# Nanobody design against a DUF1651 domain-containing protein from Vulcanococcus sp.

Target sequence: MRKQAWIQDPKTASTARFHWDPKSWSQVPWYFVDSGRPLTGAPPLLKTRRHMRRNDARKLWLALKERGWRPVKPQWGADVDP

Starting nanobody, numbered sequentially along the chain: QVQLVESGGGSVQAGGSLRLSCAASGNTFNIVFMGWFRQGPGKEREGVASIDTRSGSTYYTDSVKGRFTISQDNAKNTIYLQMNSLKPEDTAMYFCAGLALSGKLGGVPYSITYWGRGTQVTVSS

Here is the predicted structure of the unmutated complex.
Amino acid sequence: MRKQAWIQDPKTASTARFHWDPKSWSQVPWYFVDSGRPLTGAPPLLKTRRHMRRNDARKLWLALKERGWRPVKPQWGADVDP
Amino acid sequence: QVQLVESGGGSVQAGGSLRLSCAASGNTFNIVFMGWFRQGPGKEREGVASIDTRSGSTYYTDSVKGRFTISQDNAKNTIYLQMNSLKPEDTAMYFCAGLALSGKLGGVPYSITYWGRGTQVTVSS
Repeated sequence: MRKQAWIQDPKTASTARFHWDPKSWSQVPWYFVDSGRPLTGAPPLLKTRRHMRRNDARKLWLALKERGWRPVKPQWGADVDP
Repeated sequence: QVQLVESGGGSVQAGGSLRLSCAASGNTFNIVFMGWFRQGPGKEREGVASIDTRSGSTYYTDSVKGRFTISQDNAKNTIYLQMNSLKPEDTAMYFCAGLALSGKLGGVPYSITYWGRGTQVTVSS
């Protein structure tokens, strides 16, 4: 999985940002999965940051694609955290 | 759901020692890692030391190896950071953190990090 990837439900605009956390928690890298929804003309509605191991993050990404979520460009700033 | 309370911060001269404590309360059963992070003036928050609460395995960032020791008291849901040979560059707000297995999303397990409010450590020359 790349350093950062974004996926979004076209029906609801619910968005998940997947990004690697090389400095957190363990000698083994963890992925952040940040959930939120971008808003036009306003700060994004950020919900949660979840930690997953790399393989679990990959499984979730594939499950979201199967549900109809589609990769998108970044939806909020890389330094904006939930 | 999980609350973390740090104590033991303060001011000390270079070469001195401090011992930080962090007591966890609430739903602590699912905490898989506990540890210490710090944020110095104008710097990003960085990991300092952590412990796998089940195995006892520890991790230290390079700048503190040999000087800091993380330990745990499982009976009290408490971790400690013994800080020896302190240097001015160790000056920072020190945060206790706990990584807790918190559920599943789409059948996939995930964890959440809980943060304490932090305790200030100041090391003067």

All structures here were predicted, and every binding outcome was computed from them rather than measured.

## Step 1: G106→L

The first edit was G106→L, in the binder's CDR3, where the glycine had no consistent contact with the target.

The edit was predicted to strengthen binding and was carried forward. The leucine lay against L60, A63, L64 and the side chain of R67 on a target helix. That face is largely nonpolar, so the likely gain came from covering hydrophobic surface that glycine could not reach.

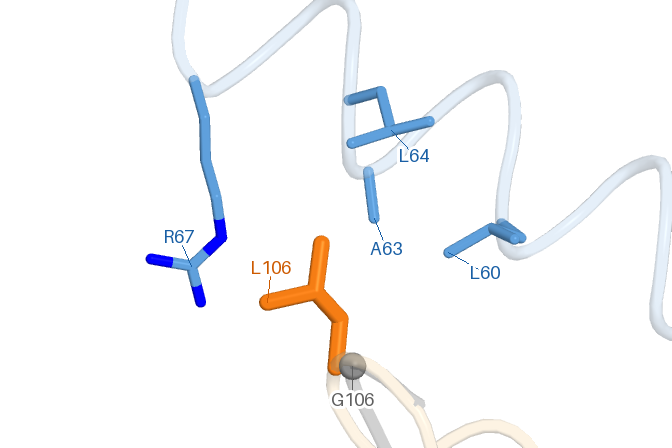
Binder edit G106→L beside target L60, A63, L64 and R67, with the old side chain in gray, the new one in orange and target residues in blue. In every panel, a dashed line is a polar contact in that particular model; the description keeps to bonds found in a majority of the models.

## Step 2: F29→Y, M34→L, Y59→N and T113→I

In the binder's CDR1, F29 made no regular target contact and M34 only grazed the target's W25. In CDR2, Y59 rested on target S26 and Q27. In CDR3, T113 lay against target W25 and hydrogen-bonded to both it and H51.

The modelled interface improved, and all four edits were kept. Y29 and L34 behaved like their predecessors, while N59 met target V28. I113 gave up the hydrogen bonds for nonpolar contact with W25 and H51. Binder F33 also reached V28, and the backbones of binder G47 and V48 formed hydrogen bonds to target K23 and S26, respectively. Isoleucine against aromatic rings and a better-anchored target loop were both plausible contributors, but no edit was tested alone.

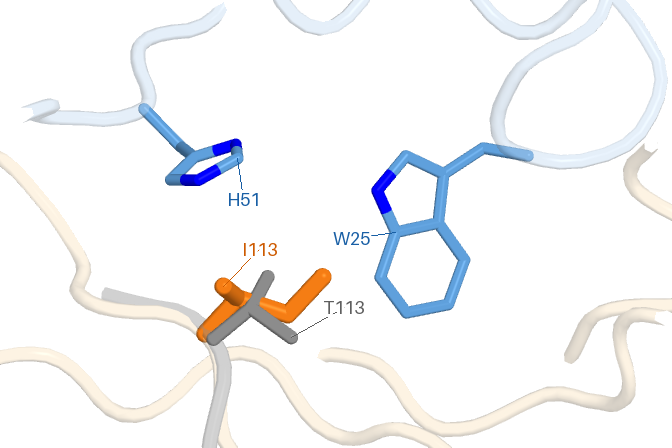
Binder edit T113→I with target W25 and H51.

## Step 3: D52→N, A97→G, L99→I and S111→T

Binder D52 formed a salt bridge with the target's R53. A97 touched target W25, L99 touched W25, W30 and H51, and S111 paired backbone to backbone with H51.

By the model, this variant was far less likely to bind than the best design so far, and it was dropped. The uncharged N52 lost the salt bridge, G97 hardly reached W25, and I99 kept the tryptophans but left H51. T111 retained the backbone pairing and added a hydrogen bond to the H51 backbone. A salt bridge between binder E44 and target K23 also disappeared. Lost charge pairing and thinner packing around W25 may together have outweighed the added bond.

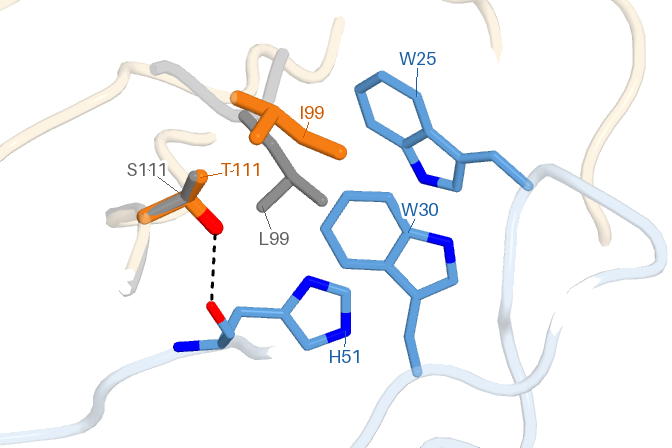
Binder edits L99→I and S111→T with target W25, W30 and H51.

## Step 4: V32→I, G35→K, L106→A and Y110→K

Binder V32 and G35 lightly brushed the target's W30 and W25, respectively. L106 covered target L60, A63, L64 and R67, and Y110 lay on target R50 and M52.

These edits were predicted to weaken binding sharply and were discarded. The model could not place the binder reliably, so no new contacts could be read. Alanine would cover less of the helix, lysine at 110 would bring positive charge near R50, and lysine at 35 might crowd W25. Any of these could have contributed.

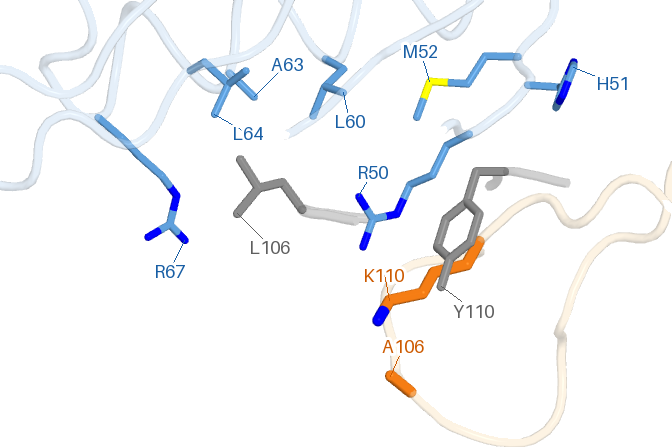
Binder edits L106→A and Y110→K, laid onto the earlier design's pose, with target R50, H51, M52, L60, A63, L64 and R67.

## Step 5: L99→M

This step changed only L99→M, at the CDR3 position that touched the target's W25, W30 and H51.

The modelled interaction got weaker, so leucine stayed. Methionine kept W30 and reached R53 but left W25 and H51. The binder's G47 and V48 lost their backbone bonds to the target loop, although binder W36 gained one to W25. Leucine's branched end probably fitted between the tryptophans better than methionine's longer, more flexible chain.

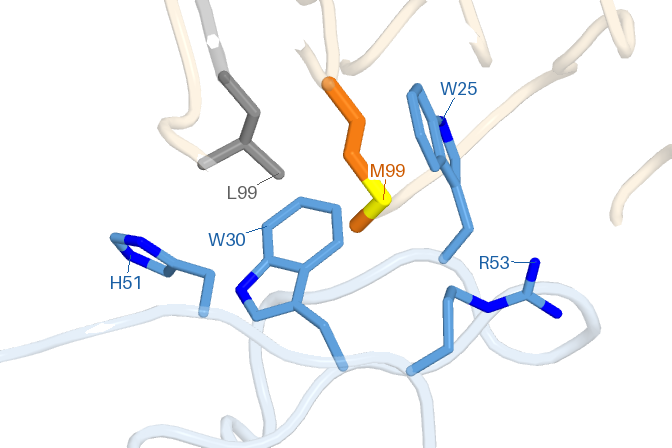
Binder edit L99→M with target W25, W30, H51 and R53.

## Step 6: S50→P

The edit S50→P fell in the binder's CDR2, where serine made only glancing contact with target W25, S26 and V28.

The modelled interface deteriorated, and the best design so far was unchanged. Proline sat more fully against W25, Q27 and V28, and binder N59 shifted from V28 to Q27. However, the backbone hydrogen bonds from binder V48 and A49 to target S26 were lost. The rigid ring may have altered how the loop lay along the binder, costing more in this background than its packing returned.

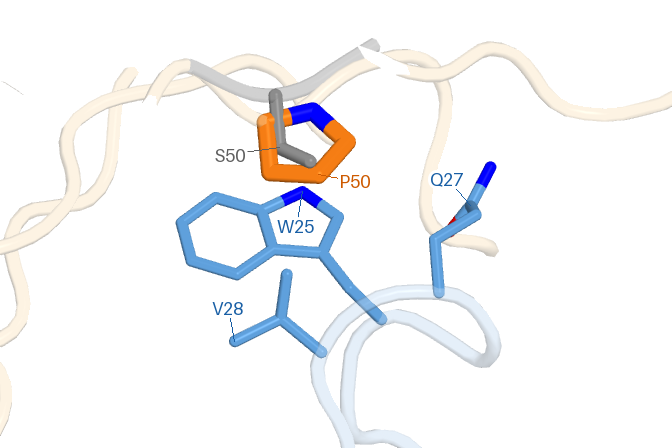
Binder edit S50→P with target W25, Q27 and V28, the old binder laid onto the new pose.

## Step 7: F33→Y, L34→F, S50→W and V108→F

All four edits enlarged a binder side chain. F33 had touched the target's W25, V28 and W30, L34 had grazed W25, and S50 had skimmed the same loop. V108 sat against target M52, D56, K59 and L60.

The variant was much less likely to bind, by the model, and was set aside. Y33 was left with a faint touch on R53, F34 had no lasting contact, and W50 met Q27 and V28. F108 reached K59, L60 and A63 but left M52 and D56. The loop's backbone bonds to binder G47 and V48 also went. The added bulk probably disturbed a close fit, though no single edit could be blamed.

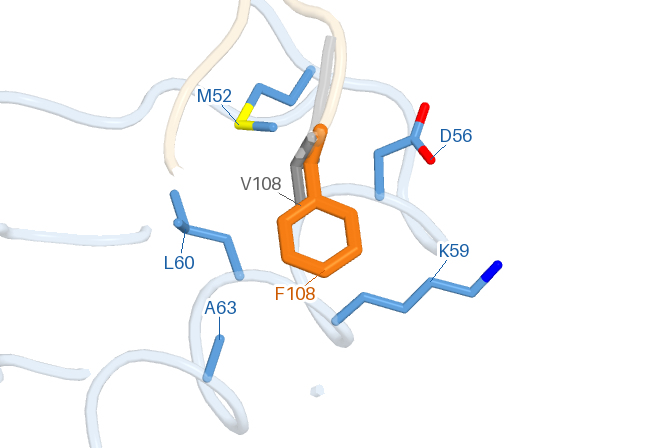
Binder edit V108→F with target M52, D56, K59, L60 and A63.

## Step 8: F33→I, D52→V, L99→H and Y110→T

Binder F33 and L99 shared the target's W25 and W30, with F33 also on V28 and L99 on H51. D52 paired with target R53, and Y110 covered target R50 and M52.

A large loss of binding was predicted, and none of the edits was retained. No dependable arrangement of the complex emerged. Removing two aromatic rings and a negative charge, while placing a polar histidine between the tryptophans, probably undermined several parts of the interface at once.

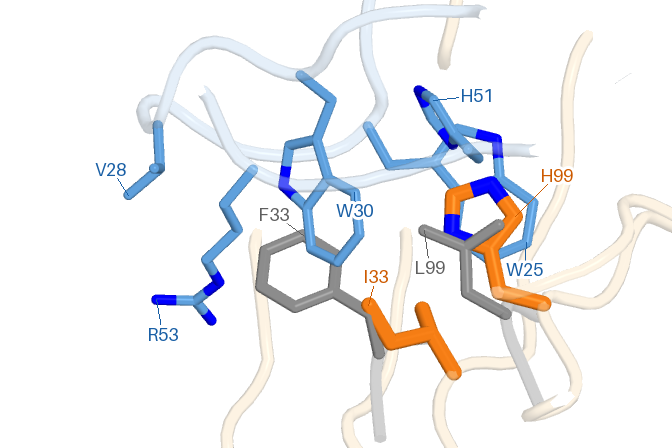
Binder edits F33→I and L99→H with target W25, V28, W30, H51 and R53.

## Step 9: V32→L

The edit V32→L lengthened a CDR1 side chain that only just reached the target's W30.

It was predicted to weaken binding, and valine remained. Leucine touched W30 no more than valine had. Binder S50 gained contact with target W25, but binder F37 left target S24, and the loop bonds of binder G47 and V48 were lost. The local contacts did not explain the result, which may have reflected an indirect shift in the fit.

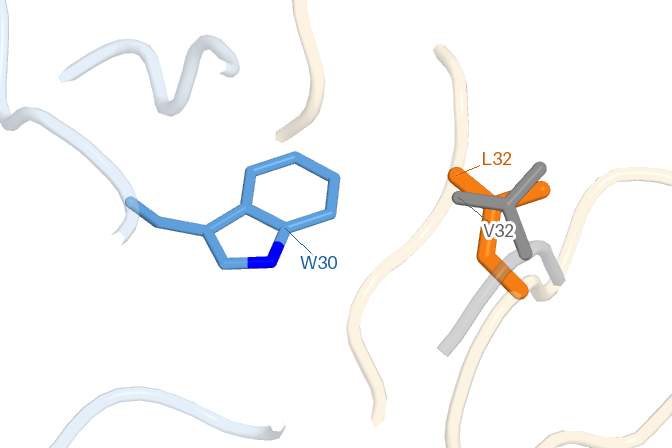
Binder edit V32→L with target W30.

## Step 10: S50→P, L105→V, S111→I and I112→T

Here S50→P, at the serine skimming the target's W25, S26 and V28, came with three CDR3 edits. Binder L105 touched target R50 and L60, S111 paired with the H51 backbone, and I112 touched R50.

The modelled interaction got stronger, and this variant became the best design so far. P50 again met W25, Q27 and V28. V105 kept only L60, and T112 had no persistent contact. I111 preserved the backbone pairing and added side-chain contact with H51. Elsewhere, binder W36 gained a backbone bond to W25, F37 reached W30 and N59 reached Q27, while F33 left both tryptophans and G47 lost its bond to K23.

Since proline alone had been unfavorable in the model, the CDR3 edits apparently either outweighed its cost or allowed a fit that suited it. I111 was a plausible contributor but was never isolated.

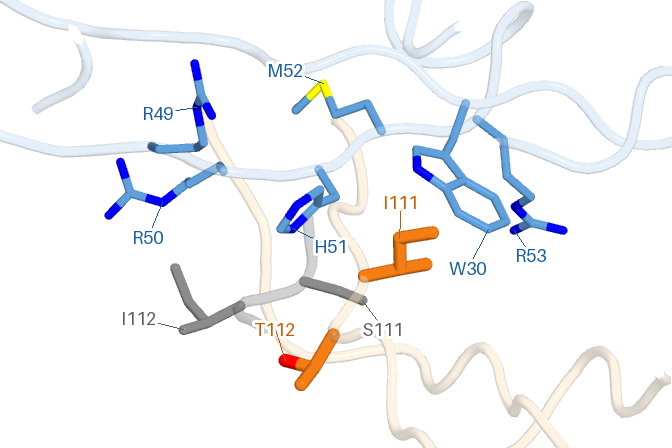
Binder edits S111→I and I112→T with target W30, R49, R50, H51, M52 and R53.

## Step 11: P50→Y

The edit P50→Y replaced the binder's proline that lay against target W25, Q27 and V28.

The modelled interface deteriorated markedly, so proline was kept. Tyrosine touched the same residues, but Q27 lost its contact with binder N59 and its hydrogen bond to the backbone of binder Y60. Binder W115 also left target W30. The large ring probably displaced the loop from neighboring binder residues.

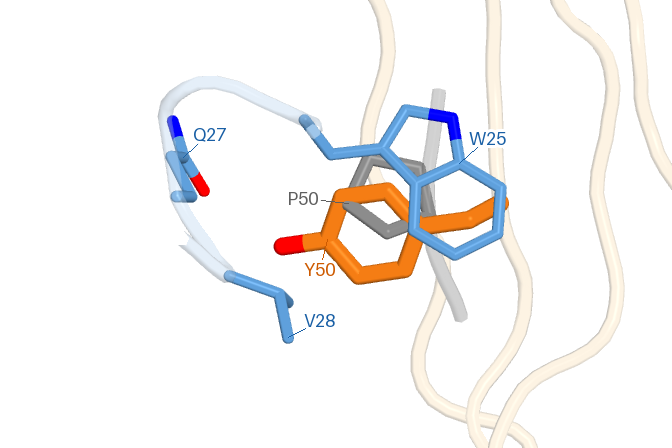
Binder edit P50→Y with target W25, Q27 and V28.

## Step 12: P50→G, L106→F, V108→L and Y110→D

Binder P50 supported the target's W25, Q27 and V28. In CDR3, L106 touched target L60, L64 and R67, V108 touched M52, D56, K59 and L60, and Y110 touched R50 and M52.

The model found this variant far less likely to bind, and it went no further. Its position on the target was too uncertain to assign contacts. Glycine would remove packing at the loop, and the larger residues might crowd the helix. Aspartate could in principle pair with R50, but would not replace tyrosine's broad contact with M52.

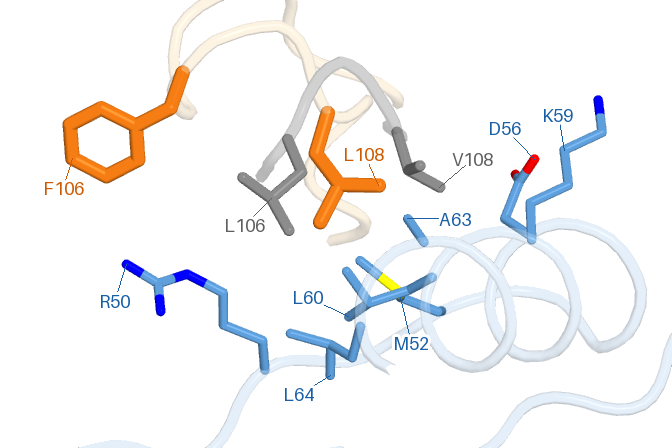
Binder edits V108→L and L106→F, laid onto the earlier design's pose, with target R50, M52, D56, K59, L60, A63 and L64.

## Step 13: F33→I, L34→W, P50→K and L101→S

At this point binder F33 touched the target's V28, L34 grazed W25, and P50 met W25, Q27 and V28. L101 had no regular target contact.

Predicted binding weakened greatly, with no trustworthy placement of the binder, and the edits were dropped. A long, charged lysine would seem poorly suited beside W25 and V28. Position 34 usually points into a nanobody's core, so tryptophan might also have strained the fold.

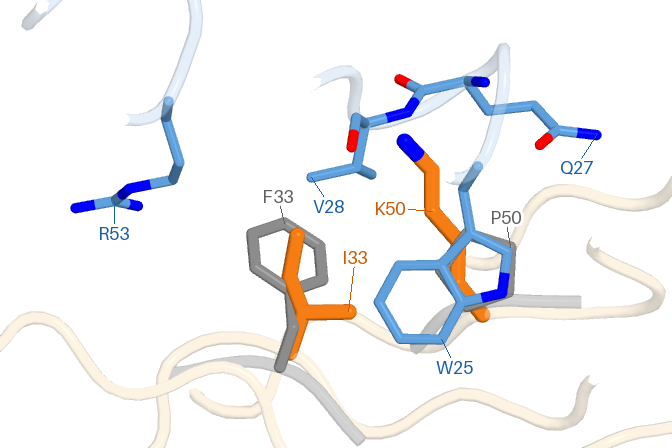
Binder edits P50→K and F33→I, laid onto the earlier design's pose, with target W25, Q27, V28 and R53.

## Step 14: N59→Y

The edit N59→Y restored the binder's original residue where asparagine touched the target's Q27.

The modelled interaction was essentially unchanged, and the best design so far kept N59. Tyrosine touched both Q27 and V28, while binder P50 lost Q27. The gain and loss may have cancelled, suggesting that this position could accommodate either side chain.

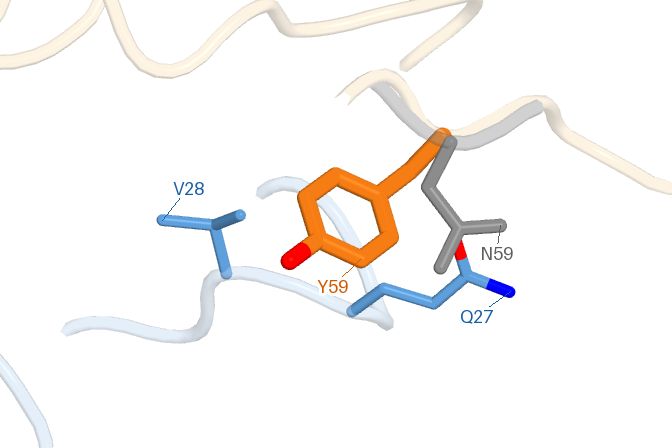
Binder edit N59→Y with target Q27 and V28.

## Step 15: L34→F, G35→A, P50→L and Y110→R

Binder L34 and G35 both lay at the fringe of the target's W25. P50 touched W25, Q27 and V28, and Y110 lay on target R50 and M52.

The combination was predicted to weaken binding severely and was not adopted. The model settled on no convincing complex. Three enlarged side chains near W25 may have crowded the loop, and arginine at 110 could have been repelled by R50, but their effects could not be separated.

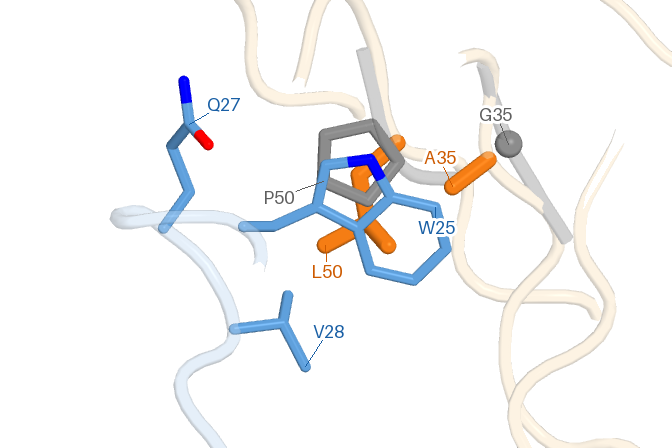
Binder edits P50→L and G35→A, laid onto the earlier design's pose, with target W25, Q27 and V28.

## Step 16: V108→N

The edit V108→N put a polar residue of similar size where the binder's valine touched target M52, D56, K59 and L60.

This edit alone made the design far less likely to bind, by the model, and valine stayed. The binder could no longer be positioned with confidence. Despite the nearby charges, the site probably acts as a nonpolar pocket, formed by M52, L60 and the carbon portions of D56 and K59. Burying an amide there would be costly without well-placed hydrogen-bond partners.

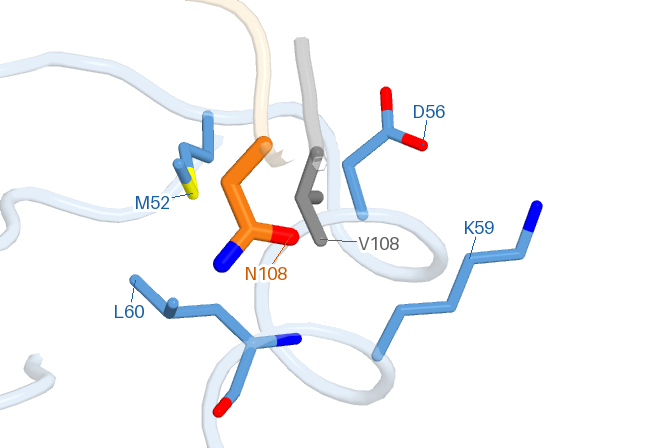
Binder edit V108→N, laid onto the earlier design's pose, with target M52, D56, K59 and L60.

## The resulting design

The best design overall came from step 10. It carried F29→Y, M34→L, S50→P, Y59→N, L105→V, G106→L, S111→I, I112→T and T113→I. Its interface was modelled with confidence, and it was predicted to bind far more strongly than the starting nanobody.

Final sequence: QVQLVESGGGSVQAGGSLRLSCAASGNTYNIVFLGWFRQGPGKEREGVAPIDTRSGSTNYTDSVKGRFTISQDNAKNTIYLQMNSLKPEDTAMYFCAGLALSGKVLGVPYITIYWGRGTQVTVSS

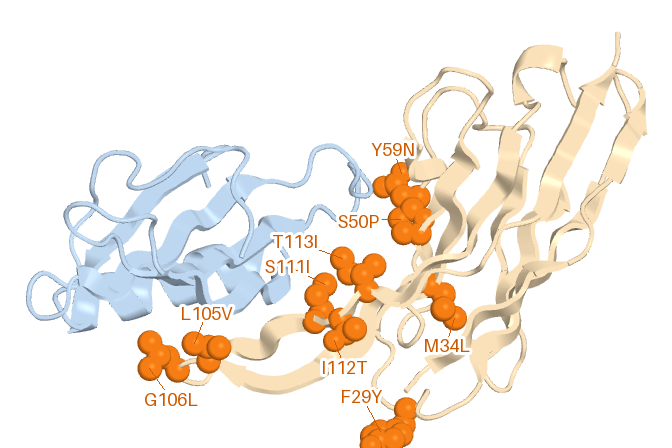
The whole final complex, with the target in pale blue, the binder in pale orange and side chains that differ from the start as orange spheres.

## What this target wants from a binder

On the target's helix, the predictions favored aliphatic side chains. Binder L106 covered L60, L64 and R67, and V108 fitted between the helix and M52, flanked by V105 on L60 and P109 on D56. Single edits supported leucine over glycine at 106 and valine over asparagine at 108. Larger residues at either position appeared only in unfavorable combinations.

Along the target's strand, the favored design paired the backbone of binder I111 with H51, placed I113 against H51 and W30, and laid Y110 over R50 and M52. Every variant replacing Y110 or D52 fared far worse in the model, but each carried other edits, so keeping them is a precaution.

Around the target's W25, V28 and W30, the predictions favored close nonpolar contact from binder F33, F37, P50, A97, L99 and W115. Backbone hydrogen bonds from binder W36 and Y60 held target W25 and Q27. Binder position 59 accepted asparagine or tyrosine, while proline at 50 was favored only together with the CDR3 edits of step 10.

The clearest things to avoid, by the model, were a polar amide at binder position 108 and a bulky tyrosine at 50. Even the conservative edits L99→M and V32→L weakened predicted binding, so shape appeared to matter as well as hydrophobicity.